# Engineering an antibody Fv against a bacterial WGR domain

The target was a bacterial WGR domain-containing protein.

Target sequence: MAYLEYRDEQSEKFWQINIEGCSHTVTFGRIGTKGQSKTKTFASAEKCEKDAAKLIQSKKAKGYVAPGETPQTKAPAESLLATTLSAA

Starting Fv, numbered sequentially along its heavy (H:) and light (L:) chains: VH: QVQLVQSGAEVKKPGASVKVSCKASGYTFTDYEMHWVRQAPGQGLEWMGTIDAENGKPNYAQKFQGRVSMTRDTSTSTVYMELSSLRYEDTAVYYCARMPELYSSRSNWPSYSGLAYWGQGTLVTVSS VL: QSVLTQPASVSGSPGQSITISCTGTSSDDDDDDVVSWYQQHPGKAPKLMIYEDSKRPSGVSSRFSGSKSGNTASLTISGLQAEDEADYYCFSYWSKYDYVFGGGTKLTVL

Folding the sequences together gives this model.
Amino acid sequence: MAYLEYRDEQSEKFWQINIEGCSHTVTFGRIGTKGQSKTKTFASAEKCEKDAAKLIQSKKAKGYVAPGETPQTKAPAESLLATTLSAA
Amino acid sequence: QVQLVQSGAEVKKPGASVKVSCKASGYTFTDYEMHWVRQAPGQGLEWMGTIDAENGKPNYAQKFQGRVSMTRDTSTSTVYMELSSLRYEDTAVYYCARMPELYSSRSNWPSYSGLAYWGQGTLVTVSS
Amino acid sequence: QSVLTQPASVSGSPGQSITISCTGTSSDDDDDDVVSWYQQHPGKAPKLMIYEDSKRPSGVSSRFSGSKSGNTASLTISGLQAEDEADYYCFSYWSKYDYVFGGGTKLTVL
């Protein structure tokens, strides 16, 4: 399970994934809204967890960060943007 | 069971404001966002924004930023949409709409997809 | 114009299948977009026909099906009937402004 945020000068978005059994539910939208969600079901819990891990890694590579994280390193760090610490 | 009942039709002059109400019943009002969608005569649907019924925080479509205000009153389970500086092109039917139930029988996780419940619509006519 | 592109009209005969497209649902190929479809008869509020790209609400005929591939969503109506004559809209998250409707498609049953 993960909750990630992305912020730039024009965007403040969240992305969340929750896993239960063979299914994961992704929820996304503007921070502070309910957003929109989509559930996918897999043949096994292992396949579900593997897909979820790929999605989380893809989001982090795009600059989504967990709240309270502020990674500020060079090229890889620009894809892993500092987490905004805004109140929920 | 879920019902969204809107206020009646309105006629306004250009430059005026209009405030449309949407009274909700049949569910826990504060559990859901309310969406506002309008439709000009002979035209398509246009999303205007949302309001979170629990905390009152709105999220507006950029086109309406600065002219729209969405509020709610938890004591009456009512949301409001106010549109100011009205123009002729604001003539439309205005709808409130709510997402499906937070839990699907096919998933243990809440699903926030689609607009399942709609008010009857409120015609706002802008004419001189 | 909407950033979600639908054909302005489609037509079919009773018993046939037709498909309505909705293009531009996301610039990403991951799960950051989700599409719903609405049917609207004249003078009435829209009715939710499909949510989460392909799921049907209770009470919606299995003749209606949805799919999504890349940035294109499709609504397919099989066994076309006279009462299917209506306007159809797709609705999707658009990351710049949250949500957007497609321009709408008028379905005529001949």

All structures and outcomes described here were predicted by computation, not measured.

## 1. H:Gly114Leu and L:Val34Asn

Once H:Gly114Leu and L:Val34Asn were made, the predicted interaction was severely undermined. H:Gly114 had grazed target Gln36, while L:Val34 had rested against target Phe28 and Gln36. The variant could not be placed reliably, so crowding or lost hydrophobic contact remained conjecture. The starting design stayed as the template, the best design so far.

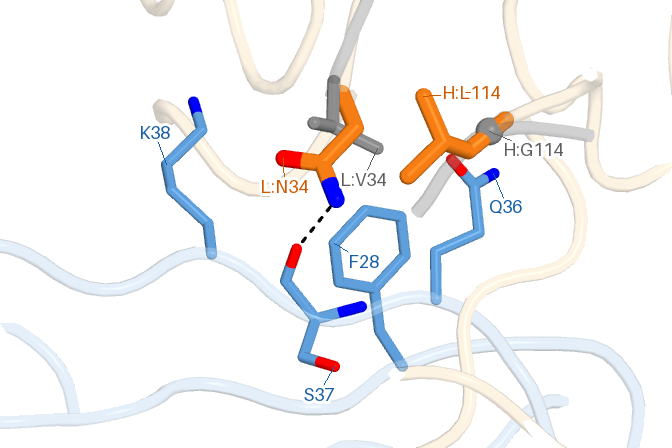
L:Val34Asn and H:Gly114Leu near target Phe28, Gln36, Ser37 and Lys38, with old side chains gray, new ones orange and target residues blue. Throughout, dashed lines are the polar contacts of just the one model drawn; some don't hold up in repeat predictions, and the text doesn't count them.

## 2. H:Glu33Trp and L:Asp28Gly

In the presence of H:Glu33Trp and L:Asp28Gly, modelled binding appeared greatly diminished. H:Glu33 had hydrogen-bonded to the backbone of target Lys34, whereas L:Asp28 had no consistent partner. No credible binding geometry emerged, perhaps because an indole could not replace the carboxylate. Both swaps were dropped.

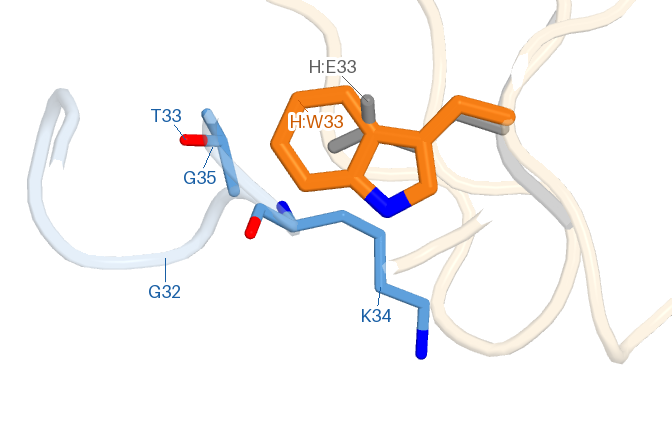
H:Glu33Trp, overlaid on the template's pose, beside target Gly32 to Gly35.

## 3. H:Pro100Arg and H:Pro110Tyr

With H:Pro100Arg and H:Pro110Tyr, the Fv was predicted to bind more avidly. Neither new side chain steadily touched the target. Elsewhere, H:Met99 took over from L:Val34 against target Gln36, and H:Trp109 left target Met1. Removing the prolines may have let CDR-H3 settle differently. This variant became the template.

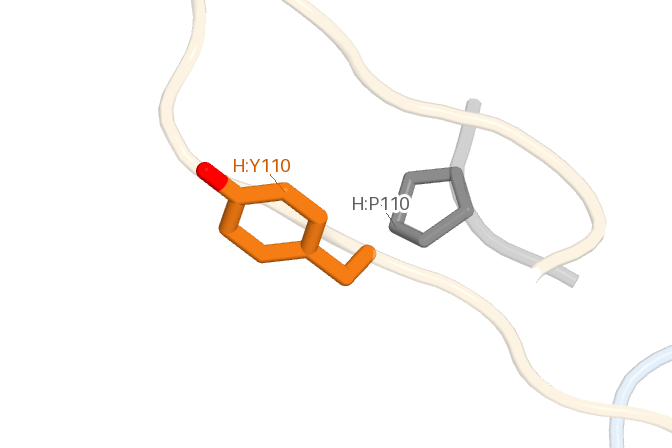
H:Pro110Tyr, with no target residue near enough to draw.

## 4. H:Lys57Arg and H:Trp109Tyr

Once H:Lys57Arg and H:Trp109Tyr were introduced, the computed interaction weakened sharply. H:Arg57 leaned on target Gly32, which the lysine had only skimmed. H:Trp109 had covered target Asn18, Glu20 and Thr25, but tyrosine merely brushed Gln16 and Thr27. Leaving that strand surface probably outweighed any gain, and the template was kept.

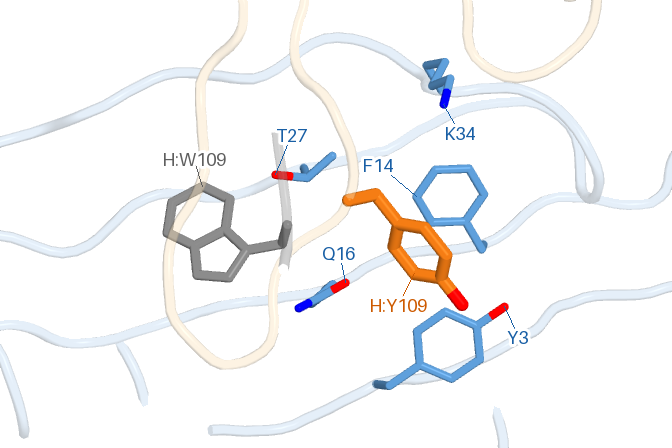
H:Trp109Tyr near target Gln16, Thr27 and Lys34, with the template overlaid on the new pose.

## 5. H:Trp109Arg and H:Ser111Asp

In the presence of H:Trp109Arg and H:Ser111Asp, predicted binding appeared diminished. H:Arg109 retained only target Asn18 among the tryptophan's partners. H:Asp111 pressed on target Thr25 and Ser37, which serine had scarcely reached. The cost of partly burying charged groups may have contributed. Neither swap was retained.

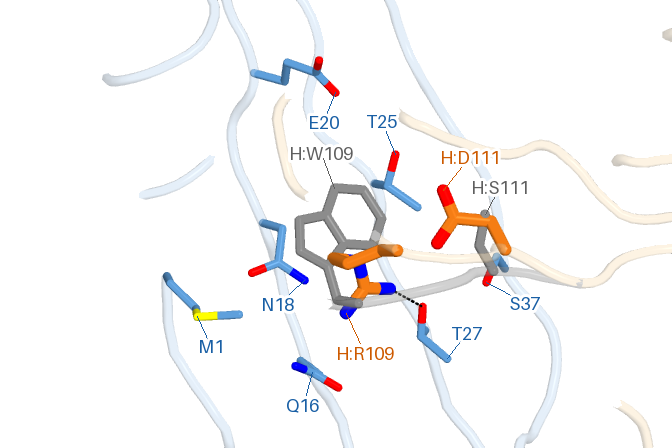
H:Trp109Arg and H:Ser111Asp with target Asn18, Glu20, Thr25 and Ser37.

## 6. H:Glu33Thr and L:Asp31Ile

With H:Glu33Thr and L:Asp31Ile, the Fv was expected to bind far less avidly. H:Glu33 had held target Thr33 and Lys34, while L:Asp31 had lightly touched target Val26, Phe28 and Leu55. The binder shifted, and neither replacement found a stable partner. Removing two acids plausibly suited this lysine-rich surface poorly. The template stood.

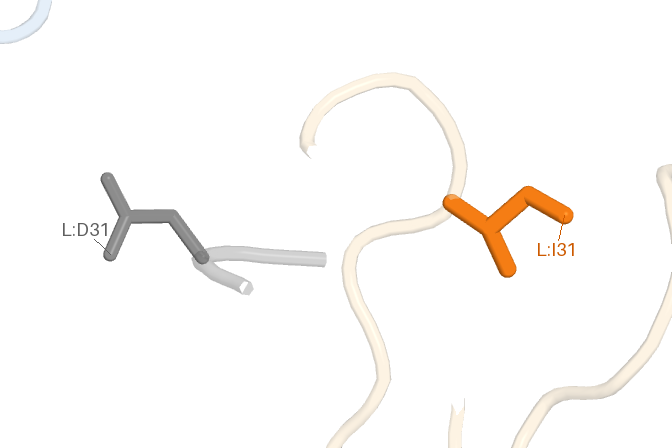
L:Asp31Ile, with the template overlaid on the new pose and no target residue within drawing range.

## 7. L:Lys96Gly and L:Tyr99Asp

Once L:Lys96Gly and L:Tyr99Asp were made, the modelled interaction was badly undermined. L:Lys96 had hydrogen-bonded to target Gln10, and L:Tyr99 had bonded to the backbone of target Gly35 while lying against Gln36. The smaller replacements presumably lacked the reach, although the complex was too uncertain to tell. Both were discarded.

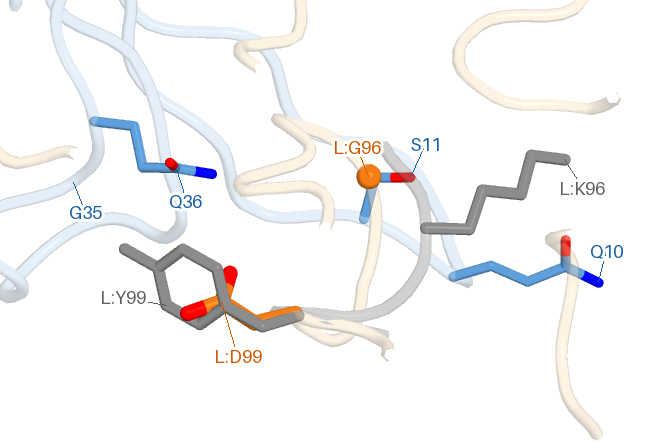
L:Tyr99Asp and L:Lys96Gly, overlaid on the template's pose, near target Gln10, Gly35 and Gln36.

## 8. H:Tyr32Phe and H:Glu33Asp

In the presence of H:Tyr32Phe and H:Glu33Asp, computed binding appeared enhanced. Local contacts were unchanged: H:Phe32 grazed target Lys34, and H:Asp33 kept both the packing against target Thr33 and Lys34 and the backbone hydrogen bond.

The gains lay in CDR-H2. H:Glu54 formed a salt bridge with target Lys34, H:Lys57 formed another with target Glu12, and H:Asn55 bonded to the backbone of target Gly32, although H:Asn59 left target Thr33. The shorter acid may have drawn the target closer, but neither swap was tested alone. Both entered the template.

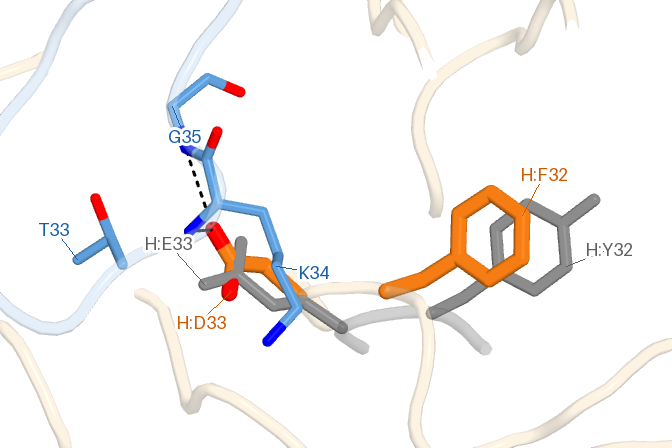
H:Glu33Asp and H:Tyr32Phe beside target Thr33, Lys34 and Gly35.

## 9. H:Phe32Tyr and H:Ser107Asp

With H:Phe32Tyr and H:Ser107Asp, much weaker binding was predicted. H:Ser107 had hydrogen-bonded to target Glu20, where aspartate now set acid against acid, probably causing repulsion. The restored H:Tyr32 had no lasting contact. Target Lys34 lost its bridge to H:Glu54 and its backbone bond to H:Asp33. New salt bridges, from H:Asp33 to target Lys34 and L:Asp30 to target Lys13, did not compensate. The template was unchanged.

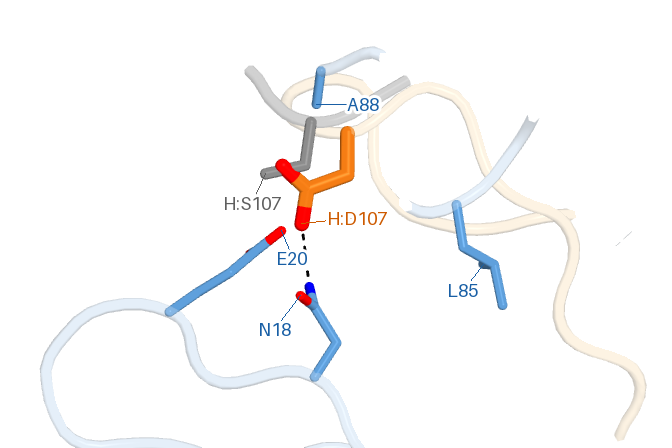
H:Ser107Asp near target Asn18 and Glu20.

## 10. H:Asn59Thr and H:Ser111Val

Once H:Asn59Thr and H:Ser111Val were in place, the predicted interaction deteriorated greatly. H:Thr59 still touched target Arg30 but lacked the asparagine's hydrogen bond. H:Val111, like aspartate earlier, pressed on target Thr25 and Ser37. Either the missing bond or the added bulk could have been responsible, and the pair was dropped.

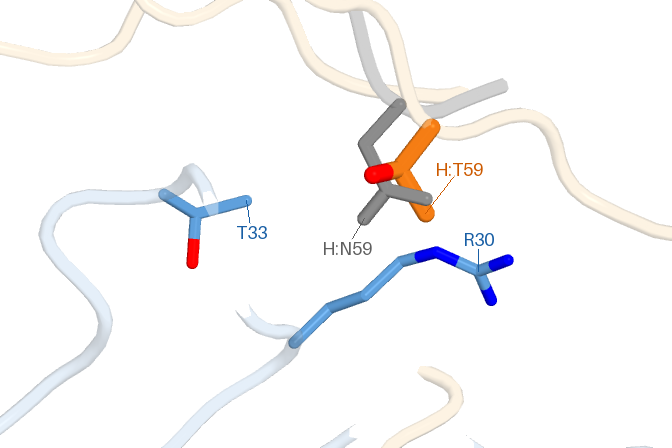
H:Asn59Thr with target Arg30 and Thr33.

## 11. H:Asp33Tyr and L:Ser95His

In the presence of H:Asp33Tyr and L:Ser95His, modelled binding appeared drastically reduced. H:Asp33 had engaged target Thr33 and Lys34, whereas L:Ser95 had hardly reached target Lys13. As with H:Trp33, no dependable pose emerged, suggesting that this target loop accommodated aromatic rings poorly. The template remained.

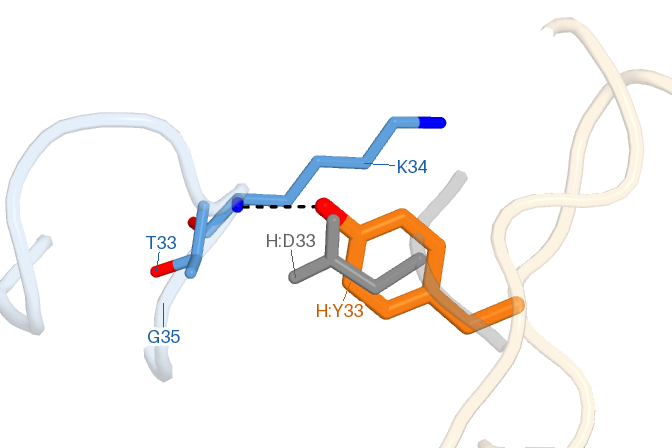
H:Asp33Tyr beside target Thr33, Lys34 and Gly35.

## 12. H:Glu54Arg and L:Asp32Tyr

With H:Glu54Arg and L:Asp32Tyr, the Fv was expected to bind less avidly. H:Arg54 replaced a salt bridge with a like charge near target Lys34. L:Asp32 had bridged to target Lys59 and hydrogen-bonded to Trp15 and Tyr64, whereas tyrosine offered only packing against target Val26, Phe28 and Lys38. Poorer charge complementarity was the likely cause. Neither swap was kept.

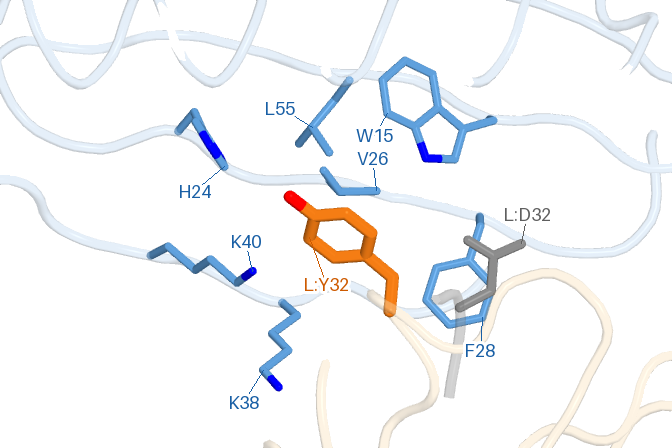
L:Asp32Tyr among target Trp15, Val26, Phe28 and Lys38.

## 13. H:Asn59Tyr and L:Glu52Gly

Once H:Asn59Tyr and L:Glu52Gly were made, the computed interaction was severely weakened. H:Tyr59 preserved the hydrogen bond and packing with target Arg30. Glycine, however, gave up the contact of L:Glu52 with target Lys38 and its bond to the Thr39 backbone. That loss seemed the likelier cause, though it was not isolated. The template stood.

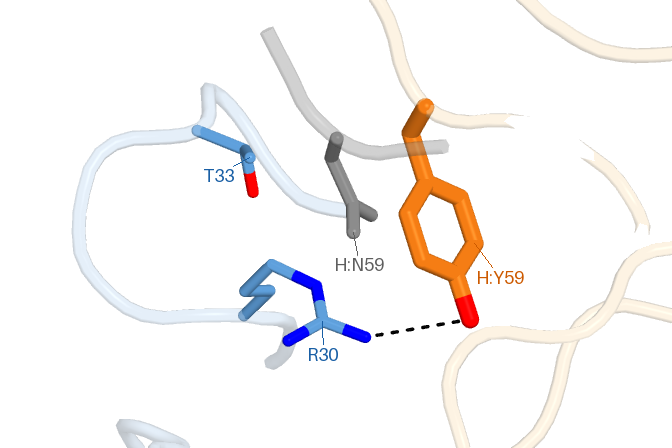
H:Asn59Tyr with target Arg30 and Thr33.

## 14. H:Glu101Ala and L:Asp32Glu

In the presence of H:Glu101Ala and L:Asp32Glu, predicted binding appeared enhanced. Neither residue at H:101 made regular contact. L:Glu32 kept the bridge to target Lys59 and lay against Trp15 and Phe28, giving up hydrogen bonds to Trp15 and Tyr64. Nearby, L:Asp31 bonded to target Trp15 and touched Val26, the L:Asp30 backbone bonded to target Lys38, and L:Tyr93 left target Gly29. The longer acid may have repositioned CDR-L1, although the alanine could also have acted indirectly. Both swaps joined the template.

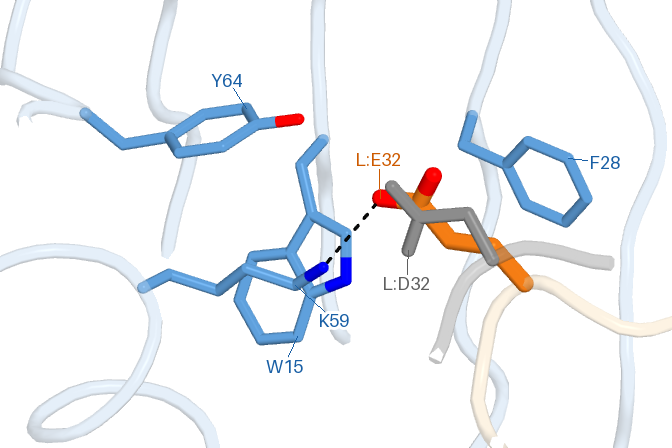
L:Asp32Glu with target Trp15, Phe28, Lys59 and Tyr64.

## 15. H:Lys57Arg and H:Trp109Ile

With H:Lys57Arg and H:Trp109Ile, the Fv was predicted to bind about as before. H:Arg57 exchanged a bond to the backbone of target Ile31 for a salt bridge with Glu12. H:Ile109 touched only target Asn18, so the tryptophan's wider coverage was apparently dispensable here. This also pointed to tyrosine as the liability in variant 4, although the backgrounds differed. The template was retained.

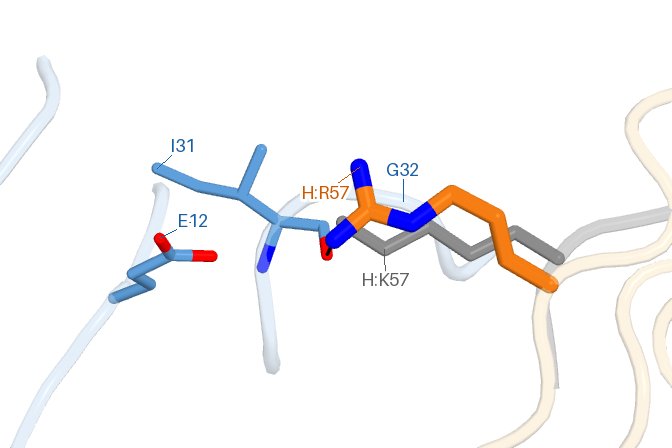
H:Lys57Arg near target Glu12, Ile31 and Gly32.

## What this target wants from a binder

Variant 14 was the best overall, with a confidently modelled interface and far better predicted binding than the start. It carried H:Tyr32Phe, H:Glu33Asp, H:Pro100Arg, H:Glu101Ala, H:Pro110Tyr and L:Asp32Glu.

Final Fv: VH: QVQLVQSGAEVKKPGASVKVSCKASGYTFTDFDMHWVRQAPGQGLEWMGTIDAENGKPNYAQKFQGRVSMTRDTSTSTVYMELSSLRYEDTAVYYCARMRALYSSRSNWYSYSGLAYWGQGTLVTVSS VL: QSVLTQPASVSGSPGQSITISCTGTSSDDDDEDVVSWYQQHPGKAPKLMIYEDSKRPSGVSSRFSGSKSGNTASLTISGLQAEDEADYYCFSYWSKYDYVFGGGTKLTVL

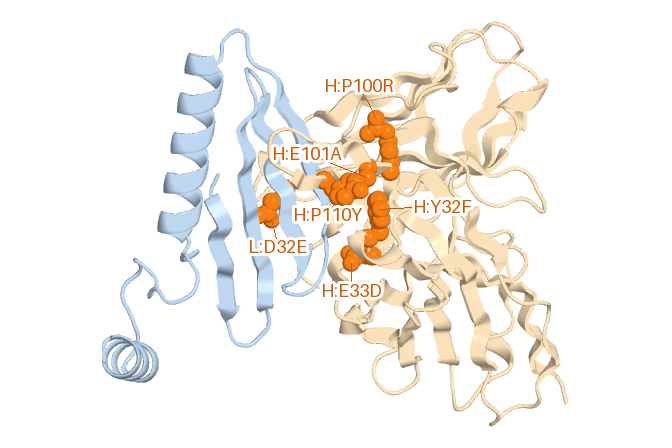
The final complex, with the target pale blue, the binder pale orange and side chains changed from the start as orange spheres.

The predictions favored acids facing the target's lysines: H:Asp33, H:Asp52 and H:Glu54 around Lys34; L:Asp29, L:Asp31 and L:Glu32 at helical Lys59; and L:Glu52 and L:Asp53 by Lys38. L:Val34, L:Tyr93, L:Tyr99 and H:Met99 supplied packing across target Phe28 and Gln36, while the H:Tyr112 backbone paired with target Ser37.

Because swaps came in pairs, individual preferences remained inferences. The models favored hydrogen-bonding side chains at H:59 and H:107, a small one at H:111, tryptophan or possibly isoleucine at H:109, and replacement of the CDR-H3 prolines. They disfavored aromatics or threonine at H:33, like charges beside target Glu20 or Lys34, loss of contacting acids, and joint shortening of L:Lys96 and L:Tyr99.